An antibody Fv against a Rhodococcus ESAT-6-like protein

The target is an ESAT-6-like protein from an unclassified Rhodococcus. The site lies along two helical stretches, where acidic side chains and arginines surround a tryptophan and an isoleucine.

Target sequence: MRTDVAHMHATATRVSVLADELWDDVESLRREAEAVMTMDWTGEASDSHAALWQEWVESARAVIGALSGDATLIHRAADQYDAAEVTSASAISKLNMD

Starting Fv: VH: QVQLQESGAEVMKPGASVKISCKATGYTFTSYRIEWVKQRPGHGLEWIGEINLGRNFPYYNEKFKGKATFTADTSSNTAYMQLSSLTSEDSAVYYCARYRGTLDYWGQGTTLTVSS VL: DIELTQSPATLSVTPGDSVSLSCRASQSIINILHWYQQKSHESPRLLIKYASTLMSGIPSRFSGSGSGTDFTLSINSVETEDFGMYFCQQSYSSVYTFGGGTKLEIK

Co-folded model of the target and the binder:
Amino acid sequence: MRTDVAHMHATATRVSVLADELWDDVESLRREAEAVMTMDWTGEASDSHAALWQEWVESARAVIGALSGDATLIHRAADQYDAAEVTSASAISKLNMD
Amino acid sequence: QVQLQESGAEVMKPGASVKISCKATGYTFTSYRIEWVKQRPGHGLEWIGEINLGRNFPYYNEKFKGKATFTADTSSNTAYMQLSSLTSEDSAVYYCARYRGTLDYWGQGTTLTVSS
Amino acid sequence: DIELTQSPATLSVTPGDSVSLSCRASQSIINILHWYQQKSHESPRLLIKYASTLMSGIPSRFSGSGSGTDFTLSINSVETEDFGMYFCQQSYSSVYTFGGGTKLEIK
């Protein structure tokens, strides 16, 4: 039971780290792409590329939101499970006091 | 453990330049970005920009282009920010912070005072 | 730039009170908002990332919520060590911005 809770927290931490790494990669690509777009891009072709780039970035942000939300939920579930185990142990202890 | 150690306080005259250092320990230096942040009383926190050490790629807030320049020495795990053509508006506390998705560890801050 | 507006500017409370601090973004930033604490004469400390993920070592009395434009940092039963400045920050756009801060002070 304690090892299950520890495993849940470890998994949530790994998911949180993955969210950080993914967002960092997206930001790095975005910054490099923005530098290219500001050097020599003009006219309609540049505007269309920028719009598609923005849509891609928005999709990546949605994935980050889902991953970070999952990590939070797993941590909260582990805490609730740990609290329930302590309560159950206390209740069993009281029943044995005759 | 993760630590960012900034250089000491500086007192400078208008028109001078200053270089603030940020020495990183306790983690793989090139796996993170270093962010630079300015804090003045009454003006809150302003992001100056960053350097991506793995890609050797500085990126600046437009407001600080021409004012700030970022460099790094990967052999000493040290990032630098140079501020040029100092004015009294540059008087502030300057922080470096480690970034990979968030600014999770911060230096202790470097106080810069620019006065005639 | 994405503006982050924090309210109230100052919040005076007695230890034991529960409080909520607001951060409002000028456009949707989904959940890519982070909360920092800065005590007097110290550097900022990351408390919560991505609106609701509590950082390791931060007391469970701290929590965050919100998405889109409206975000809340909650402190359940404020302790004396919690007094100081609180900032929100977004890394949604290429230009990171911070809120103006909320000062949490003893009544």

Every structure and outcome here comes from a computational model, plausible but untested by experiment. Numbering runs sequentially along each chain. Antibody residues are marked heavy or light, and unmarked residues belong to the target.

At the outset, the heavy chain faces the charged stretch from E21 to E34. The light chain shares part of that stretch, reaches S16 and D20, and crosses to the other helix between E58 and T72. Each trial mutates the running best, initially this starting design, and is judged against it.

Trial 1 makes light I30→V in CDR-L1, and predicted binding is about the same. The isoleucine rests against R61, whereas the shorter valine only grazes it, so this contact seems to contribute little. The starting design remains the running best.

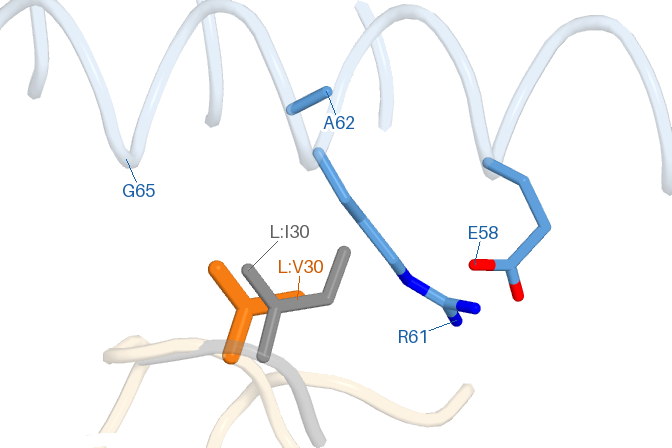
Light I30→V near E58, R61, A62 and G65, with the old side chain gray, the new one orange and target residues blue. Here and below, any dashes link polar atoms that lie close in one sampled model; the text goes by what most predictions agree on, which may be fewer bonds.

Trial 2, light I32→F in the same loop, is expected to give a stronger binder. Phenylalanine keeps the isoleucine's contacts with W23 and R61 and extends to I64, probably covering this largely nonpolar patch more fully. Nearby, light N31 gains a hydrogen bond to the G65 backbone, while light Y50 loses its bond to D20. The mutation is carried forward.

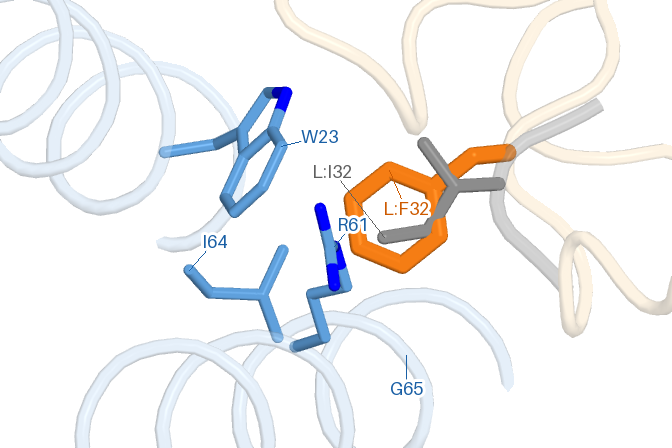
Light I32→F beside W23, R61, I64 and G65.

In trial 3, light Y96→D in CDR-L3 is expected to make a weaker binder. The tyrosine lies against E27 and R31 and hydrogen-bonds to both. Aspartate forms a salt bridge with R31, as does heavy E35, but it also brings negative charge close to E27, and heavy F57 loses its packing against R31. Repulsion and lost packing plausibly outweigh the new ion pairs, and the tyrosine stays.

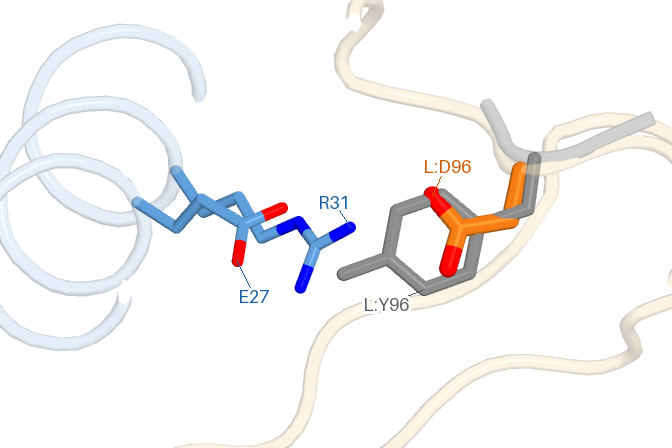
Light Y96→D with E27 and R31.

Trial 4 combines light F32→I + light Y96→A, and the expected result is a far weaker binder. The model cannot place this antibody reliably, so there are no new contacts to interpret. The pair removes the ring over W23, R61 and I64 along with the ring at E27 and R31. How the loss divides between them is unknown, and neither mutation is kept.

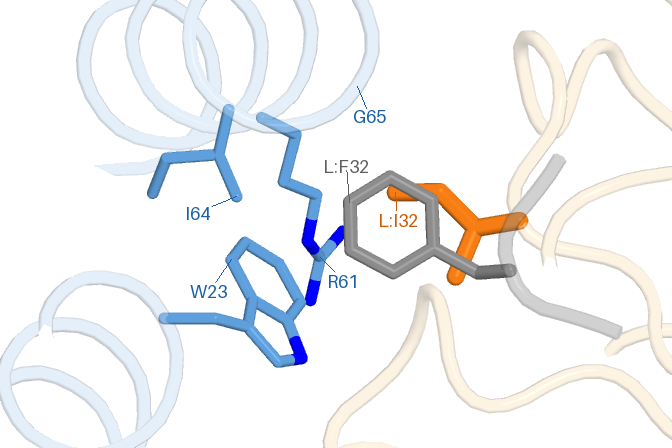
Light F32→I, shown with W23, R61, I64 and G65.

With light T53→N in CDR-L2, the design in trial 5 is expected to be a stronger binder. Threonine hydrogen-bonds to T72, while asparagine only brushes S16, S68 and T72, and light Y96 also loses its hydrogen bond to R31. These contacts do not explain the gain. The mutation joins light F32 in the running best.

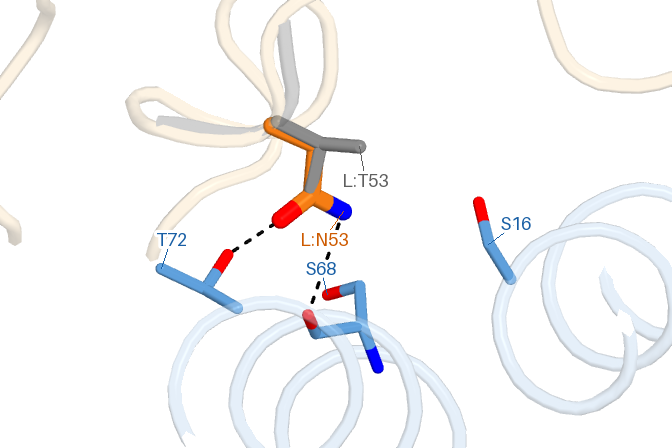
Light T53→N near S16, S68 and T72.

Trial 6 pairs heavy E50→Q + heavy Y99→E, in CDR-H2 and CDR-H3, and a weaker binder is expected. Glutamine still lies against R31, but offers a neutral hydrogen bond in place of a salt bridge. The new glutamate replaces a ring that contacts and hydrogen-bonds to E27 with a charge that should repel it. Either could be responsible, and new hydrogen bonds from heavy R33 and light Y50 evidently do not compensate. Both mutations are dropped.

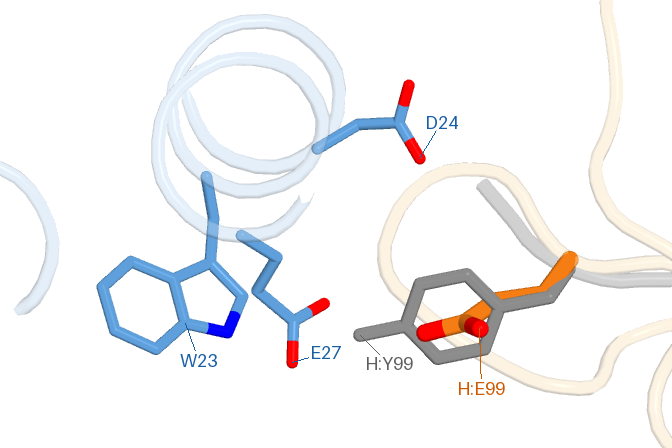
Heavy Y99→E alongside W23, D24 and E27.

Trial 7 changes a framework position, light K49→Y, and is expected to yield a much weaker binder. The lysine hydrogen-bonds to S16 and lies against D20 in a salt bridge. No dependable arrangement of the complex emerges with tyrosine, but a bulky neutral ring cannot supply that ion pair, which may account for the loss. Lysine is retained.

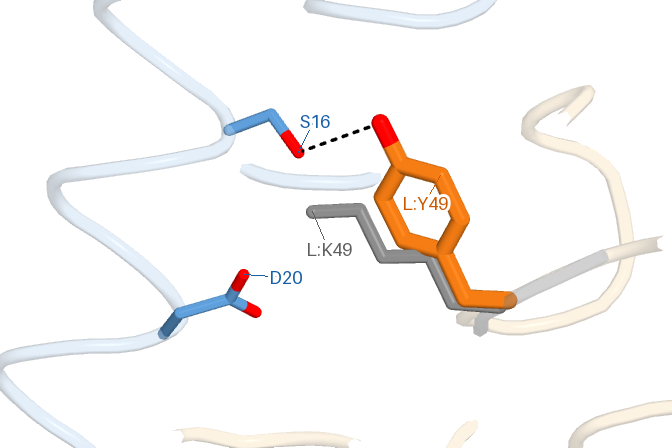
Light K49→Y with S16 and D20.

Heavy R100→H in CDR-H3, trial 8, is expected to make the Fv a weaker binder. Arginine stretches across E21 and D24, whereas histidine makes only glancing contact with D20. Packing also disappears between heavy Y99 and E27 and between light N31 and G65. A shorter, mostly neutral side chain seems less suited to this acidic surface, and arginine stays.

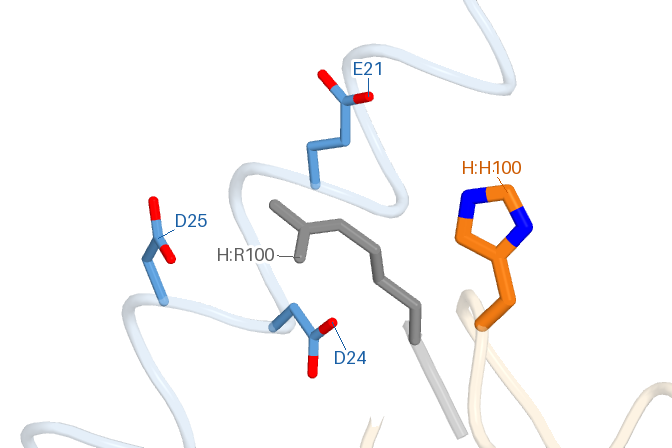
Heavy R100→H near E21, D24 and D25.

Trial 9 introduces heavy E50→D + light I30→D, with essentially no change in predicted binding. The shorter heavy-chain acid keeps the salt bridge to R31 but gives up the packing, and light D30 scarcely reaches R61. Heavy Y59 and the light Y92 backbone lose hydrogen bonds to E34 and R30, respectively, and light N31 eases off G65. At heavy position 50, charge may matter more than length. The running best is unchanged.

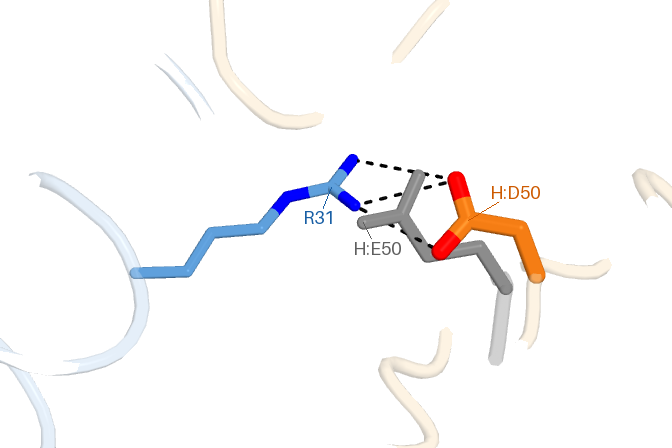
Heavy E50→D beside R31.

After heavy R55→K in CDR-H2, trial 10 is expected to give an equally strong binder, or nearly so. Packing shifts from S28 to E32, while the salt bridge to E32 survives, suggesting that either positive side chain serves here. The mutation is not adopted.

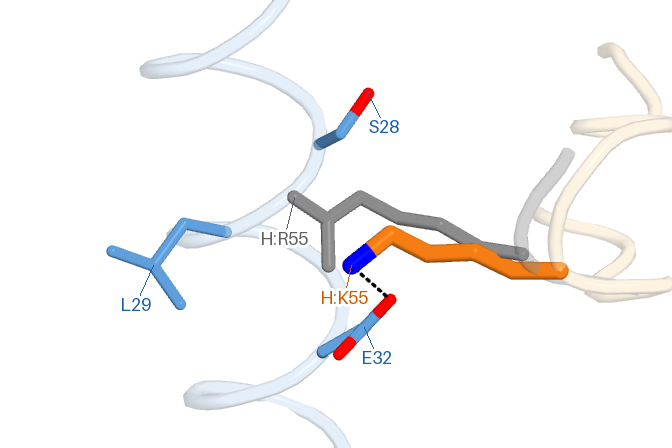
Heavy R55→K with S28, L29 and E32.

Trial 11 makes heavy R33→K + light Y50→F, in CDR-H1 and CDR-L2, and this design is expected to be a stronger binder. The arginine forms salt bridges with D24 and E27. Lysine lets go of E27, keeps the D24 bridge, and adds hydrogen bonds to S28 and the D24 backbone, though it remains near the positive R31. Phenylalanine covers I64 and S68 as tyrosine does, and in the running best the tyrosine already lacks its bond to D20. Better placement of the charge or removal of an unpaired hydroxyl could each help, but the trial cannot separate them. Both are carried forward.

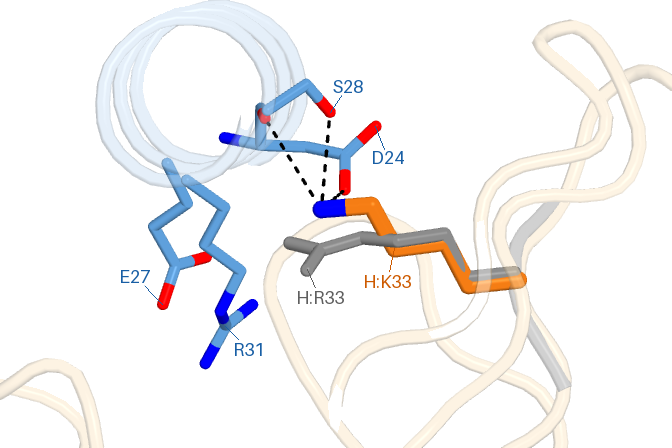
Heavy R33→K among D24, E27, S28 and R31.

In trial 12, light S52→T + light Y92→Q, in CDR-L2 and CDR-L3, is expected to produce a weaker binder. Threonine preserves the serine's hydrogen bond and packing with T72. Glutamine, like tyrosine, lies against R61 and bonds to it through the backbone, and it adds a backbone bond to R30. The visible losses are elsewhere, as light F50 leaves I64 and light S94 loses its hydrogen bond to R30. The pair is set aside.

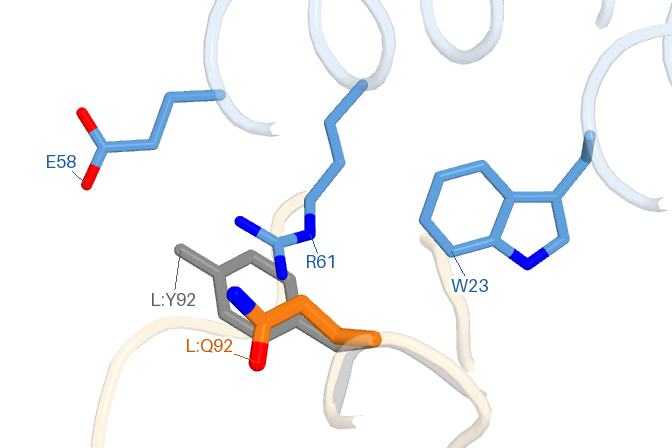
Light Y92→Q near W23, E58 and R61.

Trial 13 takes light Y92→Q alone, and it too is expected to be a weaker binder. The backbone hydrogen bond and packing with R61 persist, so the contacts offer no clear cause, although a flat ring may support an arginine better than a flexible amide does. This mutation could suffice to explain the preceding result, leaving the effect of light S52→T unresolved. Tyrosine stays.

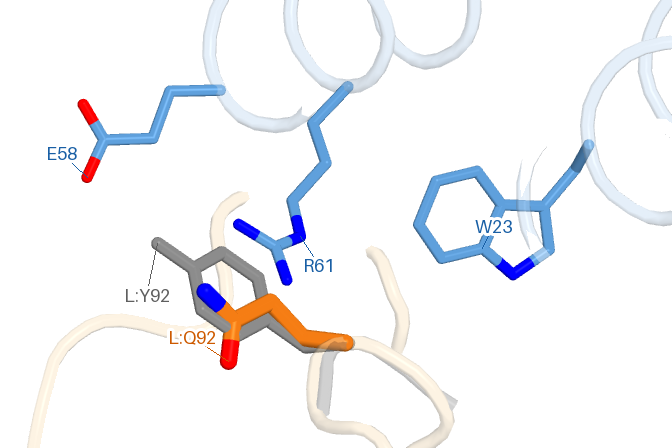
Light Y92→Q, drawn with W23, E58 and R61.

For light Y96→H in trial 14, predicted binding is about level with the running best. Histidine keeps the hydrogen bond to E27, but loses the packing there and the bond to R31. Meanwhile, heavy K33 takes over from heavy Y99 in packing against D24. Set beside the aspartate result, this suggests that a hydrogen-bonding ring without negative charge is enough. The running best keeps tyrosine.

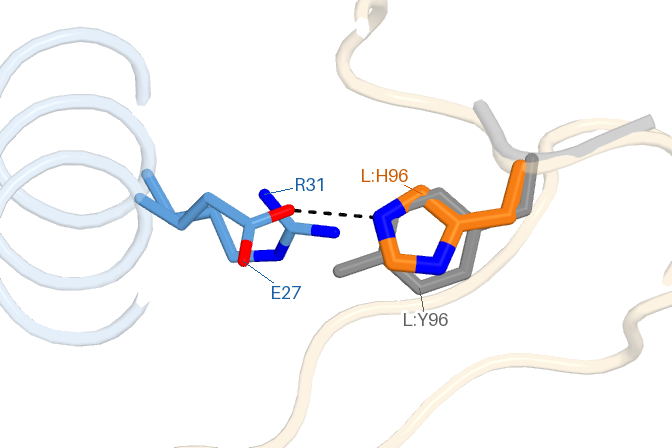
Light Y96→H next to E27 and R31.

Trial 15, heavy R100→A, is expected to give a far weaker binder. Alanine abandons the arginine's contacts with E21 and D24 and hardly reaches D20. Heavy K33 trades its S28 hydrogen bond for a salt bridge to E27, and heavy Y99 gains a bond to W23. Together with histidine, this points to a need for reach, positive charge or both at this position. The mutation is discarded.

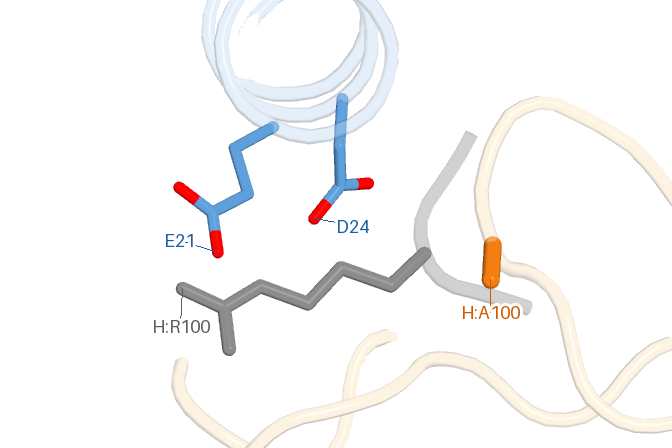
Heavy R100→A with E21 and D24.

Trial 16 makes light S91→T in CDR-L3, and a binder of similar strength is expected. Both residues hydrogen-bond to W23 through the backbone, which is presumably why an extra methyl group matters little. Serine remains in place.

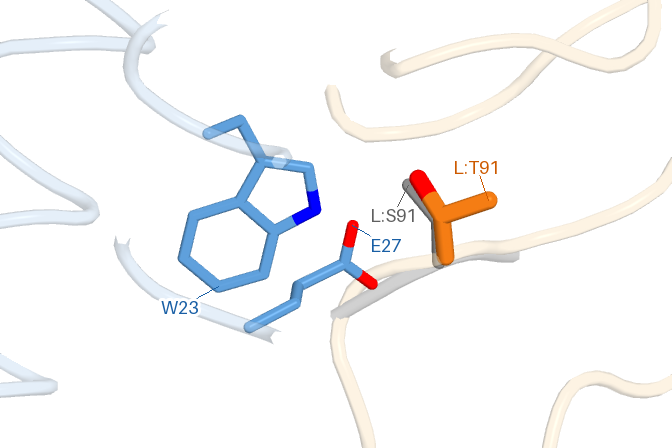
Light S91→T beside W23 and E27.

With heavy G101→A + light S93→Q, in CDR-H3 and CDR-L3, trial 17 is expected to yield a weaker binder. Glycine only skims D20, W23 and D24, while alanine presses against D20 and makes a backbone hydrogen bond to D24. Glutamine, like serine, stays at the fringe of R30 and R61. Heavy R100 gains contact with D20, but heavy K33 loses its D24 salt bridge, and heavy Y99 leaves E27 and bonds to W23. The added methyl may unsettle its neighbours, though neither mutation is tested alone. Neither is kept.

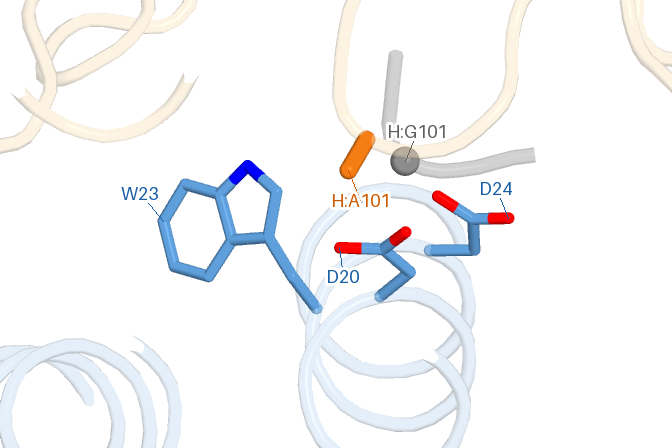
Heavy G101→A near D20, W23 and D24.

Trial 18 combines heavy Y59→R + heavy Y99→H, in CDR-H2 and CDR-H3, and the design is expected to be a much weaker binder. Arginine stays against R31 but exchanges the tyrosine's hydrogen bond to E34 for a salt bridge to E27. Histidine hydrogen-bonds to D24, giving up the packing against D24 and E27 and the bond to E27. Among other shifts, heavy K33 loses S28 and pairs with E27, and the salt bridge from heavy E50 to R31 breaks. The new ion pairs apparently cannot replace the disrupted network, and both mutations are dropped.

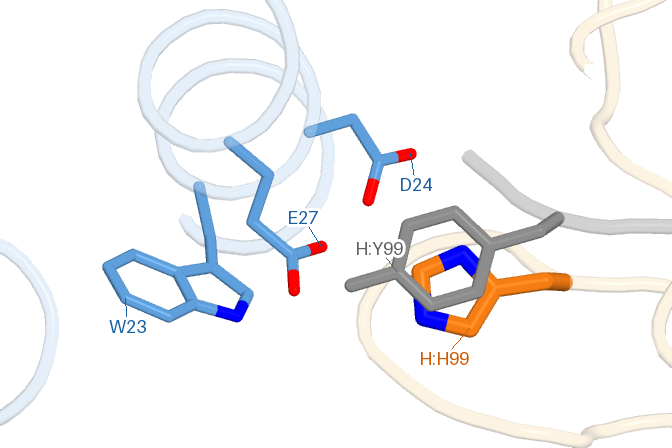
Heavy Y99→H with W23, D24 and E27.

The best design overall is the one from trial 11, carrying heavy R33→K + light I32→F + light Y50→F + light T53→N. It is expected to be a far stronger binder than the starting Fv, and its interface is modelled with confidence.

Final Fv: VH: QVQLQESGAEVMKPGASVKISCKATGYTFTSYKIEWVKQRPGHGLEWIGEINLGRNFPYYNEKFKGKATFTADTSSNTAYMQLSSLTSEDSAVYYCARYRGTLDYWGQGTTLTVSS VL: DIELTQSPATLSVTPGDSVSLSCRASQSIINFLHWYQQKSHESPRLLIKFASNLMSGIPSRFSGSGSGTDFTLSINSVETEDFGMYFCQQSYSSVYTFGGGTKLEIK

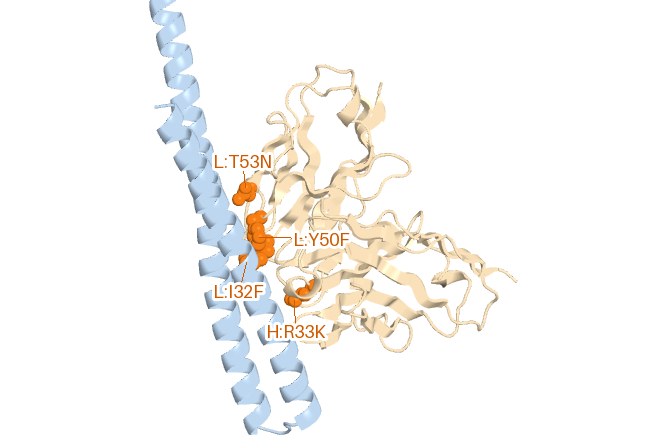
The whole final complex, with the target pale blue, the antibody pale orange and side chains that differ from the start as orange spheres.

Against this target, the predictions favor long, positive side chains along the acidic helix: light K49 at D20, heavy R100 across E21 and D24, and heavy K33 at D24 and S28. Farther along, they accept either arginine or lysine at heavy position 55 opposite E32, and apparently either acid at heavy position 50 opposite R31.

They also favor aromatic rings over the patch around W23, R61 and I64, supplied by light F32 and light Y92. Light F50 extends that cover to S68, although its benefit cannot be separated from that of heavy K33. Beside E27, uncharged rings that can hydrogen-bond fare best, with tyrosine at heavy position 99 and tyrosine or histidine at light position 96. Asparagine is preferred to threonine at light position 53 for no evident structural reason, and light positions 30 and 91 tolerate modest changes.

The predictions argue against placing acids next to E27, swapping the basic side chains at light position 49 or heavy position 100 for neutral ones, and stripping away the central rings. They also suggest caution about enlarging heavy G101 or adding a charge at heavy position 59, each seen only in a pair, since a new contact may cost more in the surrounding network than it returns.